The target is a MerR family transcriptional regulator from Bacillota.

Target sequence: MQIGEKIRKKRISAGIKLIEIAKQTGYSQSYISQIERGIVNPSVVAMQKIADSFGLPTAYFFESSNPVTTSPDITGIVRKRERKGLLYPGSNIIYQLLSPDLQGKIEFLNITAPPGSSTGDEPFIHEGQEWGVILKGTMEIWVKDVRYILEEGDSITFDSSHPHRWTNCGHNELIAVWVVTPPSF

Starting nanobody, numbered sequentially along the chain: QVQLQESGGGLVQAGGSLRLSCAASGRTFSVNVMGWFRQAPGKEREFVAAIFWLTGVTKYVDSVKGRFTISRDNSKNTVYLEMNSLKPEDTAVYYCGAGRASYYLAVSVGAYKYWGQGTQVTVSS

Folding the sequences together gives this model.
Amino acid sequence: MQIGEKIRKKRISAGIKLIEIAKQTGYSQSYISQIERGIVNPSVVAMQKIADSFGLPTAYFFESSNPVTTSPDITGIVRKRERKGLLYPGSNIIYQLLSPDLQGKIEFLNITAPPGSSTGDEPFIHEGQEWGVILKGTMEIWVKDVRYILEEGDSITFDSSHPHRWTNCGHNELIAVWVVTPPSF
Amino acid sequence: QVQLQESGGGLVQAGGSLRLSCAASGRTFSVNVMGWFRQAPGKEREFVAAIFWLTGVTKYVDSVKGRFTISRDNSKNTVYLEMNSLKPEDTAVYYCGAGRASYYLAVSVGAYKYWGQGTQVTVSS
């Protein structure tokens, strides 16, 4: 159920060599191997590049799954206790899916991040749009190399193709609601 | 950095078949997906099919499912589109594209940085 095991299993079942993923992602064969063996925890960006090489959603590798699935013809309630968690490797940032799954047009998230948590130095880049609102705490966010400080009640909207990354720069837990279309995970 | 050359277009009667080829050269490791798009006169270029280079995962527009098959040959850096049961509405210039895309965005023209010159497919009734 570990992320590295899922990557290795998929790579081998598809007949793909480490060198091929390395060329596609720009990472070394050694780094990919260390990820597969659980020696190194990859960033979300690294996982996105690996998933792109497979032609798979990034969430394929993160979900060990508490799915709440509804018919597309009925209202999709997600109870707080039944949210799917997406673990961000190498940090204590918790992403919880507020929509039933990632099959629709929108990725709808609750984000919880302890003080000092960061998405890392490598920015997210993906096509689409994002909306976020801060419910508690303070977020430092960079969009296209411009730094913003968002406090409780502040919201932001931006084009996801611009490089973006963020940190909890405050002394308290950060809680935010985030929307992405199309899904990036 | 990546060059694409299409071939295989032509005139065919409705119900007939054609096979398009797209040979890729240059720094092909810089792209993860190749696809076919088509453009009819007076219309925008629309998605037809895509294939992810390493896994062979495919995507198709609904109107061609069951009739068209995208495939690739690793040894030749070539992508094929086998088009069966052709209809007059399939008439268009077909373009081969290559780019970097997530699973979700492989259907988007904007994900494809490199394009061939196009090959005409004409389906007569």

Every structure and binding outcome described here is computed rather than measured.

The first mutant is G110→R/A111→S, at two CDR3 positions that only graze the target's E127. It is predicted to bind better and becomes the incumbent, the design on which further substitutions are made. R110 lies against E127 and forms a salt bridge, while S111 stays marginal. Pairing with that loop carboxylate is the likely benefit, though the substitutions are not tested separately.

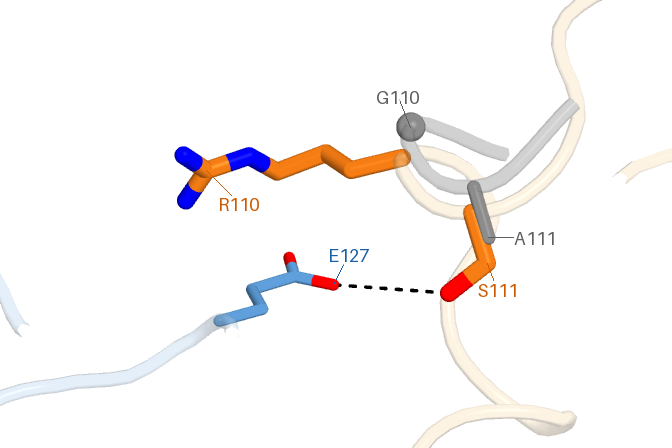
G110→R/A111→S beside target E127, with old side chains gray, new ones orange and target residues blue. Throughout, dashed lines are the polar contacts of just the one model drawn; a bond that most other predictions lack is treated as absent in the text.

Next comes R100→N/Y104→H in CDR3. R100 hydrogen-bonds to the backbone of target Q24, and Y104 rests on target P57, P183 and F185. Predicted binding hardly changes, so the incumbent stays. N100 makes no lasting contact, while H104 keeps P183 and bonds to the F185 backbone, perhaps offsetting some lost packing.

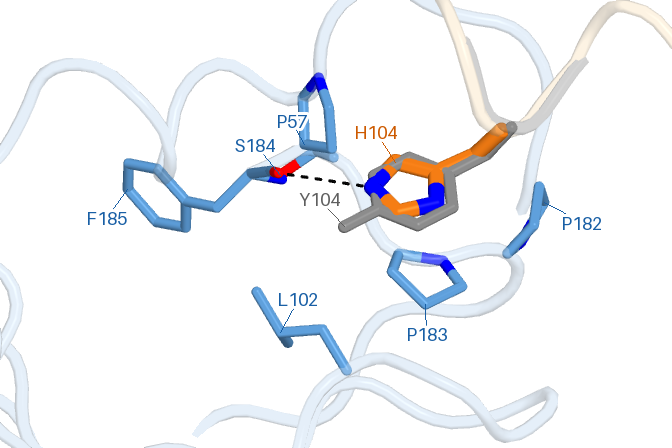
Y104→H with target P57, L102 and P182 to F185.

A101→G/Y104→R/S111→T replaces the same tyrosine, plus residues that skim target D52 and E127, respectively. The modelled interaction gets weaker. G101 and T111 remain peripheral, while R104 holds P183 and bonds to the backbone of target L102 but leaves P57 and F185. This proline-rich patch may prefer a ring to a flexible, charged chain, although glycine could also loosen CDR3.

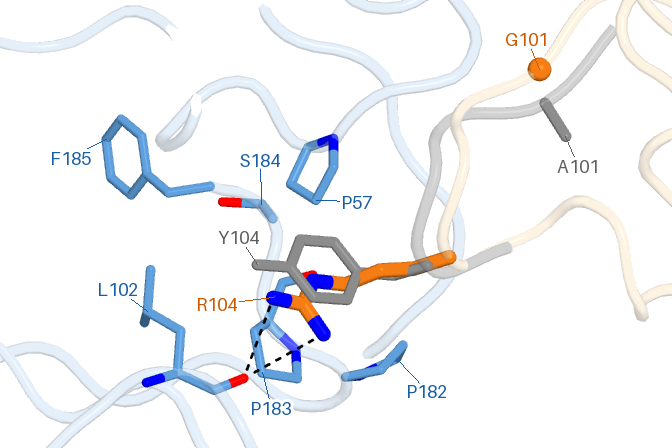
Y104→R/A101→G with target P57, L102 and P182 to F185.

S102→Y enlarges a CDR3 serine that just reaches target D52. This mutant is predicted to bind far more weakly. It cannot be placed reliably on the target, so there are no contacts to read, but the site probably lacks room for a bulky ring.

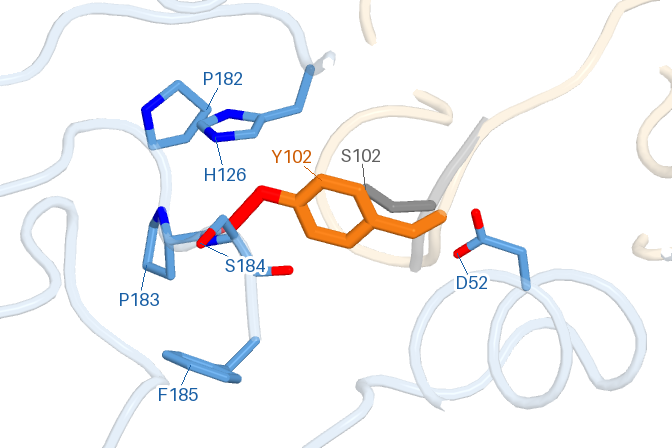
S102→Y with target D52, H126 and P182 to F185.

F52→Q/L54→N/R100→H moves into CDR2, where F52 covers target G55 and L54 sits against target I16, E20 and Q24. It also replaces the arginine bonded to Q24's backbone. The combination is predicted to weaken binding greatly, and no dependable pose emerges. Swapping two hydrophobic side chains for amides is the likelier cause, since R100 has already been replaced without evident harm.

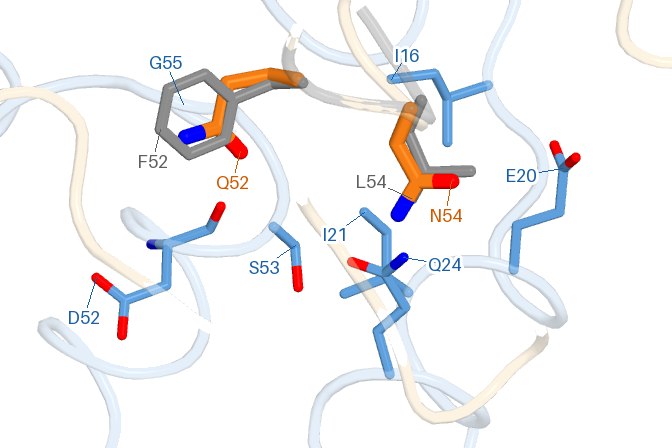
L54→N/F52→Q laid onto the earlier design's pose, near target I16, E20, Q24 and G55.

In V31→T/W53→T/L105→S, the CDR1 valine has a backbone hydrogen bond to target Q24, the CDR2 tryptophan has no consistent partner, and the CDR3 leucine touches target E127 and P182. The mutant is predicted to bind more tightly, and all three substitutions are carried forward. T31 keeps the backbone bond, T53 adds a hydrogen bond to Q24, and S105 retains E127. Elsewhere, binder Y104 gains P182, S108 settles against E127, and R110 adds a salt bridge to target D159. Smaller polar residues may let the loops seat more closely, but none can be credited alone.

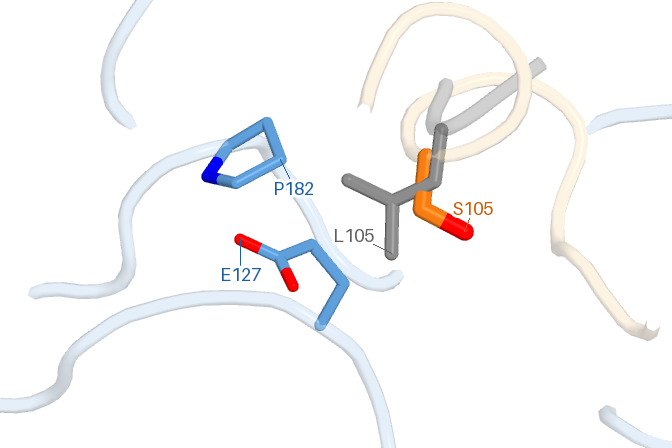
L105→S with target E127 and P182.

A101→K/R110→V changes the alanine at the edge of target D52 and the arginine paired with target E127 and D159. The modelled interaction is about as strong as before, and the incumbent stands. V110 still touches E127 but loses both salt bridges, while K101 forms its own with E127. One positive charge may be standing in for another.

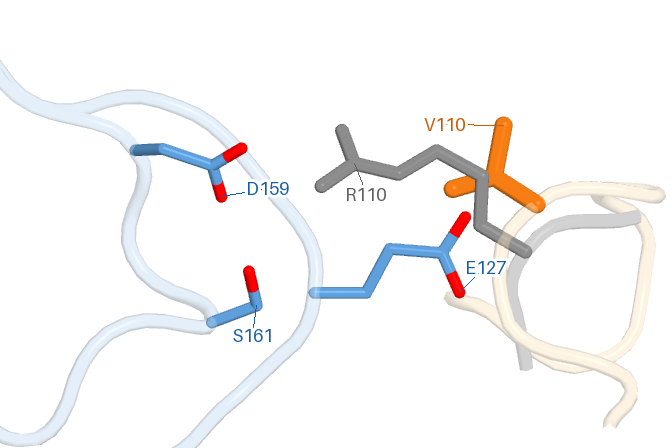
R110→V with target E127, D159 and S161.

F52→L alone changes the ring lying over target G55. It is predicted to bind much worse. Leucine still reaches G55, while binder L54 gains target S53 and S108 slips off target E127, shifts that hardly explain so large a loss. Glycine leaves its backbone exposed, and a flat ring plausibly covers that surface better than a branched chain.

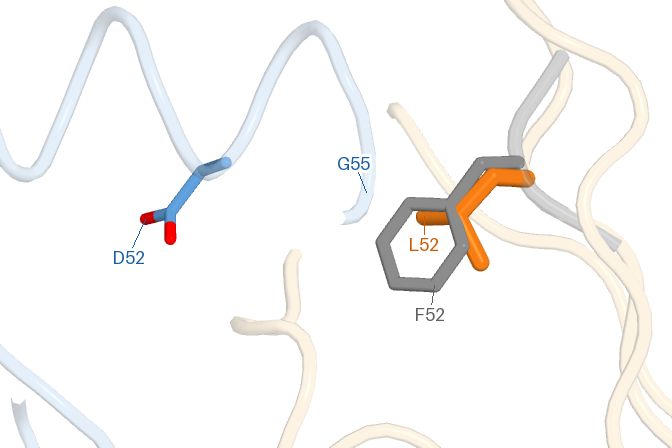
F52→L with target D52 and G55.

F29→L/L54→F involves a CDR1 ring that brushes target K23 and Q24, and the leucine now nestled among target I16, E20, I21 and Q24. The modelled interaction gets far weaker. L29 has no stable contact, the new phenylalanine misses I21, and binder T53 and S108 lose their contacts with target Q24 and E127. The ring may fit poorly against this helix and displace its neighbors, though position 29 could contribute.

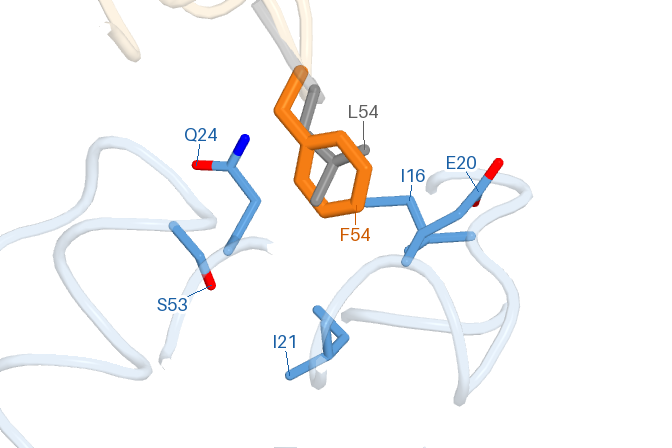
L54→F with target I16, E20, I21, Q24 and S53.

R100→T changes only the arginine bonded to the backbone of target Q24. Predicted binding is essentially level, and the substitution is not kept. Threonine finds no regular partner, which suggests that this hydrogen bond is worth little.

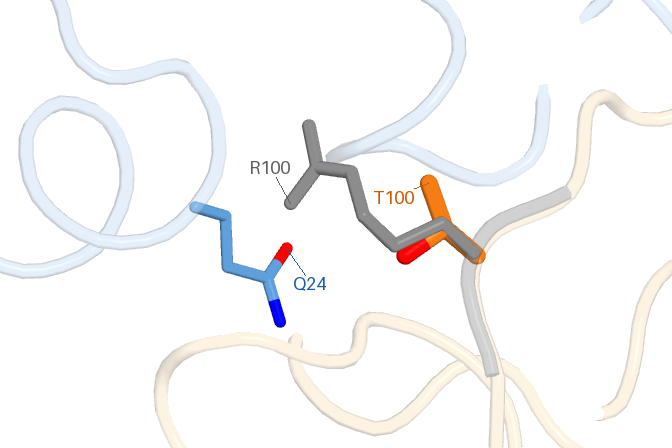
R100→T with target Q24.

S102→N returns to the serine on the fringe of target D52. It is predicted to strengthen binding and joins the incumbent. N102 hydrogen-bonds to the backbone of target P183, although Y104 loses target P182 and R110 loses both salt bridges. Asparagine seems long enough to reach the loop's backbone, yet compact enough to avoid the crowding suspected with tyrosine.

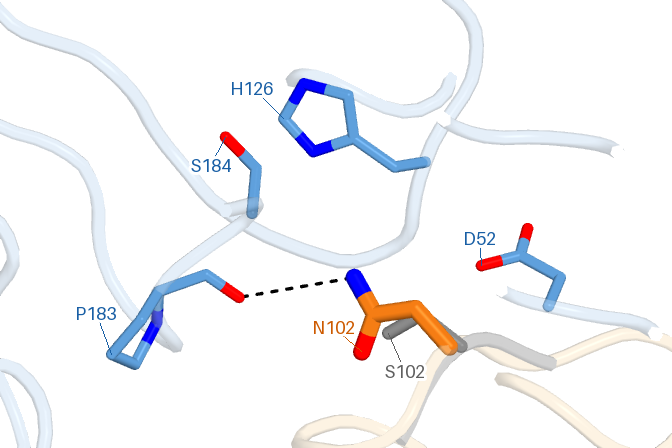
S102→N with target D52, H126, P183 and S184.

T53→R/L54→Y/R100→I replaces two hydrogen-bond partners of target Q24, along with the leucine contacting target I16, E20, I21, Q24 and S53. The mutant is predicted to bind far worse. Neither R53 nor I100 engages the target consistently, and Y54 misses I21 and S53, though binder F29 gains a backbone bond to Q24. With R100 apparently dispensable, suspicion falls on the enlarged CDR2 residues.

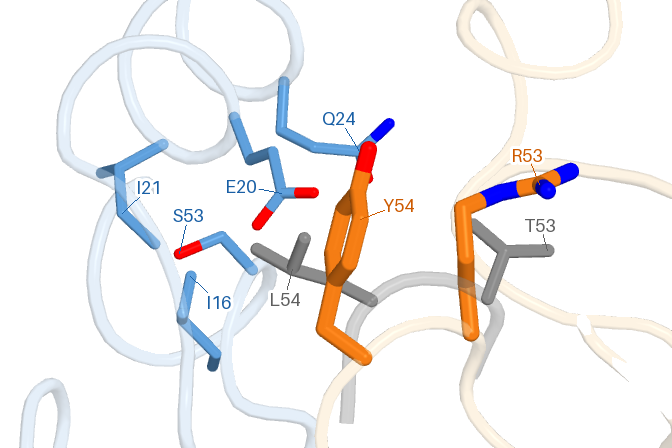
L54→Y/T53→R with target I16, E20, I21, Q24 and S53.

L54→Q/Y103→W/S108→T alters that leucine again, together with a CDR3 tyrosine lying on target L56 and P57 and a serine grazing target E127. Much weaker binding is predicted. Q54 keeps only Q24 and W103 only P57, while T108 meets E127 and R110 recovers both salt bridges. The lost hydrophobic packing probably outweighs those gains.

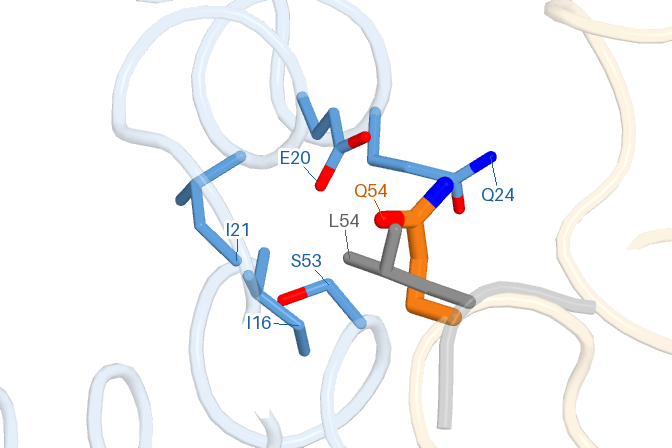
L54→Q with target I16, E20, I21, Q24 and S53.

T31→E puts a charge on the CDR1 residue whose backbone bonds to target Q24. It is predicted to bind about equally well, so threonine stays. E31 now only skims Q24, while R110 regains its salt bridges to target E127 and D159. Either these changes cancel or neither matters much.

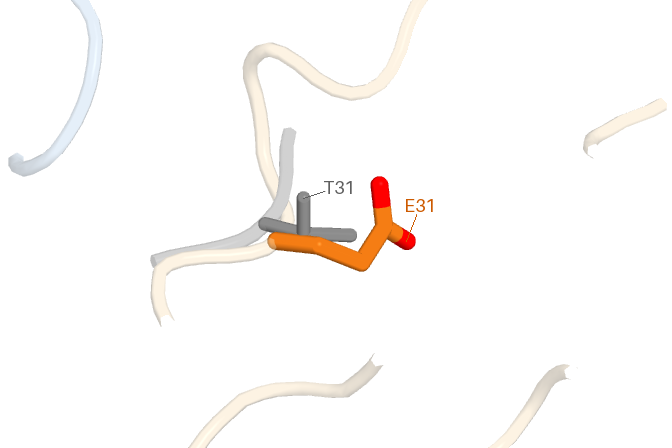
T31→E, with no target residue close enough to be drawn.

In Y104→G/R110→Q, the tyrosine spans target P57, L102, P183 and F185, and the arginine leans on target E127. The pair is predicted to weaken binding sharply. Q110 preserves its contact, but G104 merely brushes target P182, and N102 loses its bond to P183. Removing the ring is the probable cause, as it both uncovers the patch and may leave CDR3 too mobile.

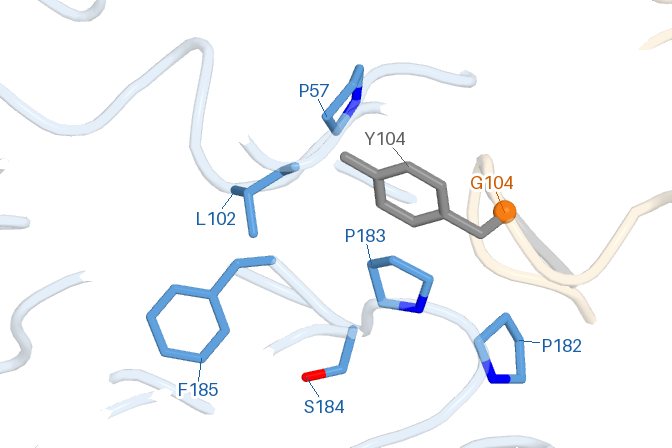
Y104→G with target P57, L102 and P182 to F185.

T55→W/Y103→F/S105→L replaces a CDR2 threonine that touches target F54 and bonds to its backbone, the tyrosine on target L56 and P57, and a serine bordering target E127 and P182. The modelled interaction gets much weaker, with no trustworthy placement to inspect. Tryptophan may be too large for the threonine's site, but this mutant cannot separate the three effects.

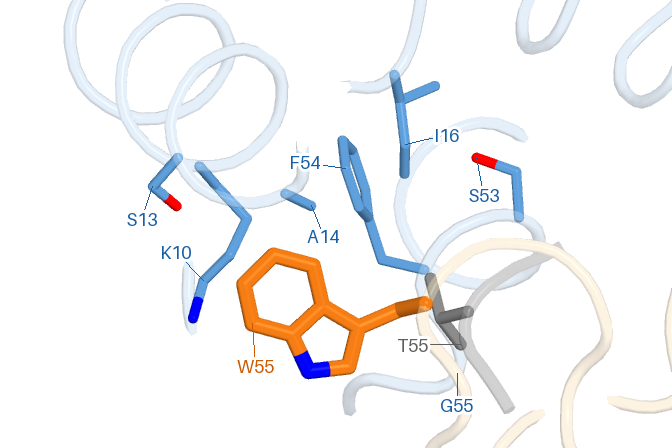
T55→W with target residues including I16, S53, F54 and G55.

F52→W/T55→P changes the ring on target G55 and the same threonine at target F54. It is predicted to bind more weakly. Both new residues keep their packing partners, but the backbone hydrogen bond disappears. Proline's inability to donate that bond is a plausible reason, and the larger ring may also carry a cost.

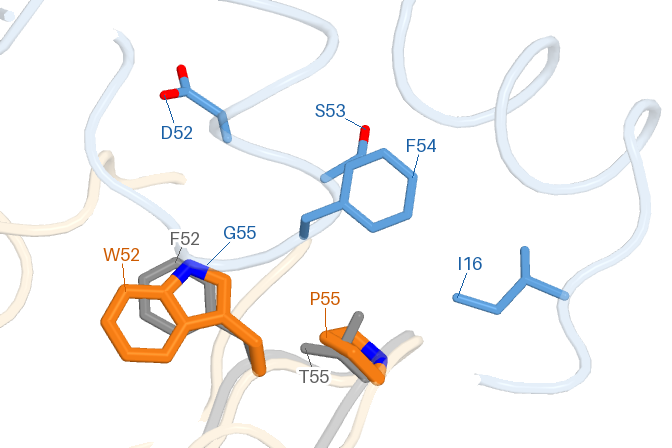
T55→P/F52→W with target I16 and D52 to G55.

The best design overall is therefore V31→T/W53→T/S102→N/L105→S/G110→R/A111→S. It is predicted to bind far better than the starting nanobody, and its interface is modelled with confidence.

Final sequence: QVQLQESGGGLVQAGGSLRLSCAASGRTFSTNVMGWFRQAPGKEREFVAAIFTLTGVTKYVDSVKGRFTISRDNSKNTVYLEMNSLKPEDTAVYYCGAGRANYYSAVSVRSYKYWGQGTQVTVSS

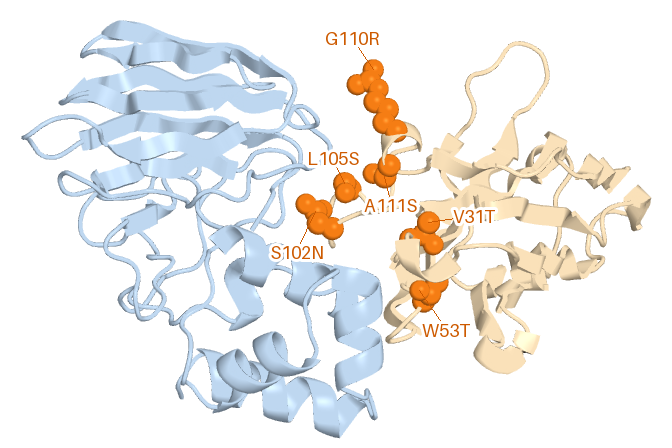
The final complex, with the target pale blue, the binder pale orange and side chains that differ from the start as orange spheres.

Against this target, the predictions favor a closely fitted CDR2: phenylalanine at 52 over target G55, leucine at 54 against target I16 and the helix bearing I21 and Q24, and small hydrogen-bonding threonines at 53 and 55. In CDR3 they favor asparagine at 102 for the backbone of target P183, tyrosine at 103 on target L56 and P57, and a ring at 104 between target P57 and the P183 loop. The preferences at 52 and 102 rest on single substitutions, while the others are inferred from combinations.

A positive charge near target E127 may help, but its salt bridges come and go without tracking predicted binding, and binder positions 31 and 100 tolerate the single changes tried. The models argue against leucine at 52 and a bulky ring at 102 and, less directly, against aromatic or amide side chains at 54, tryptophan or proline at 55, and losing the ring at 104.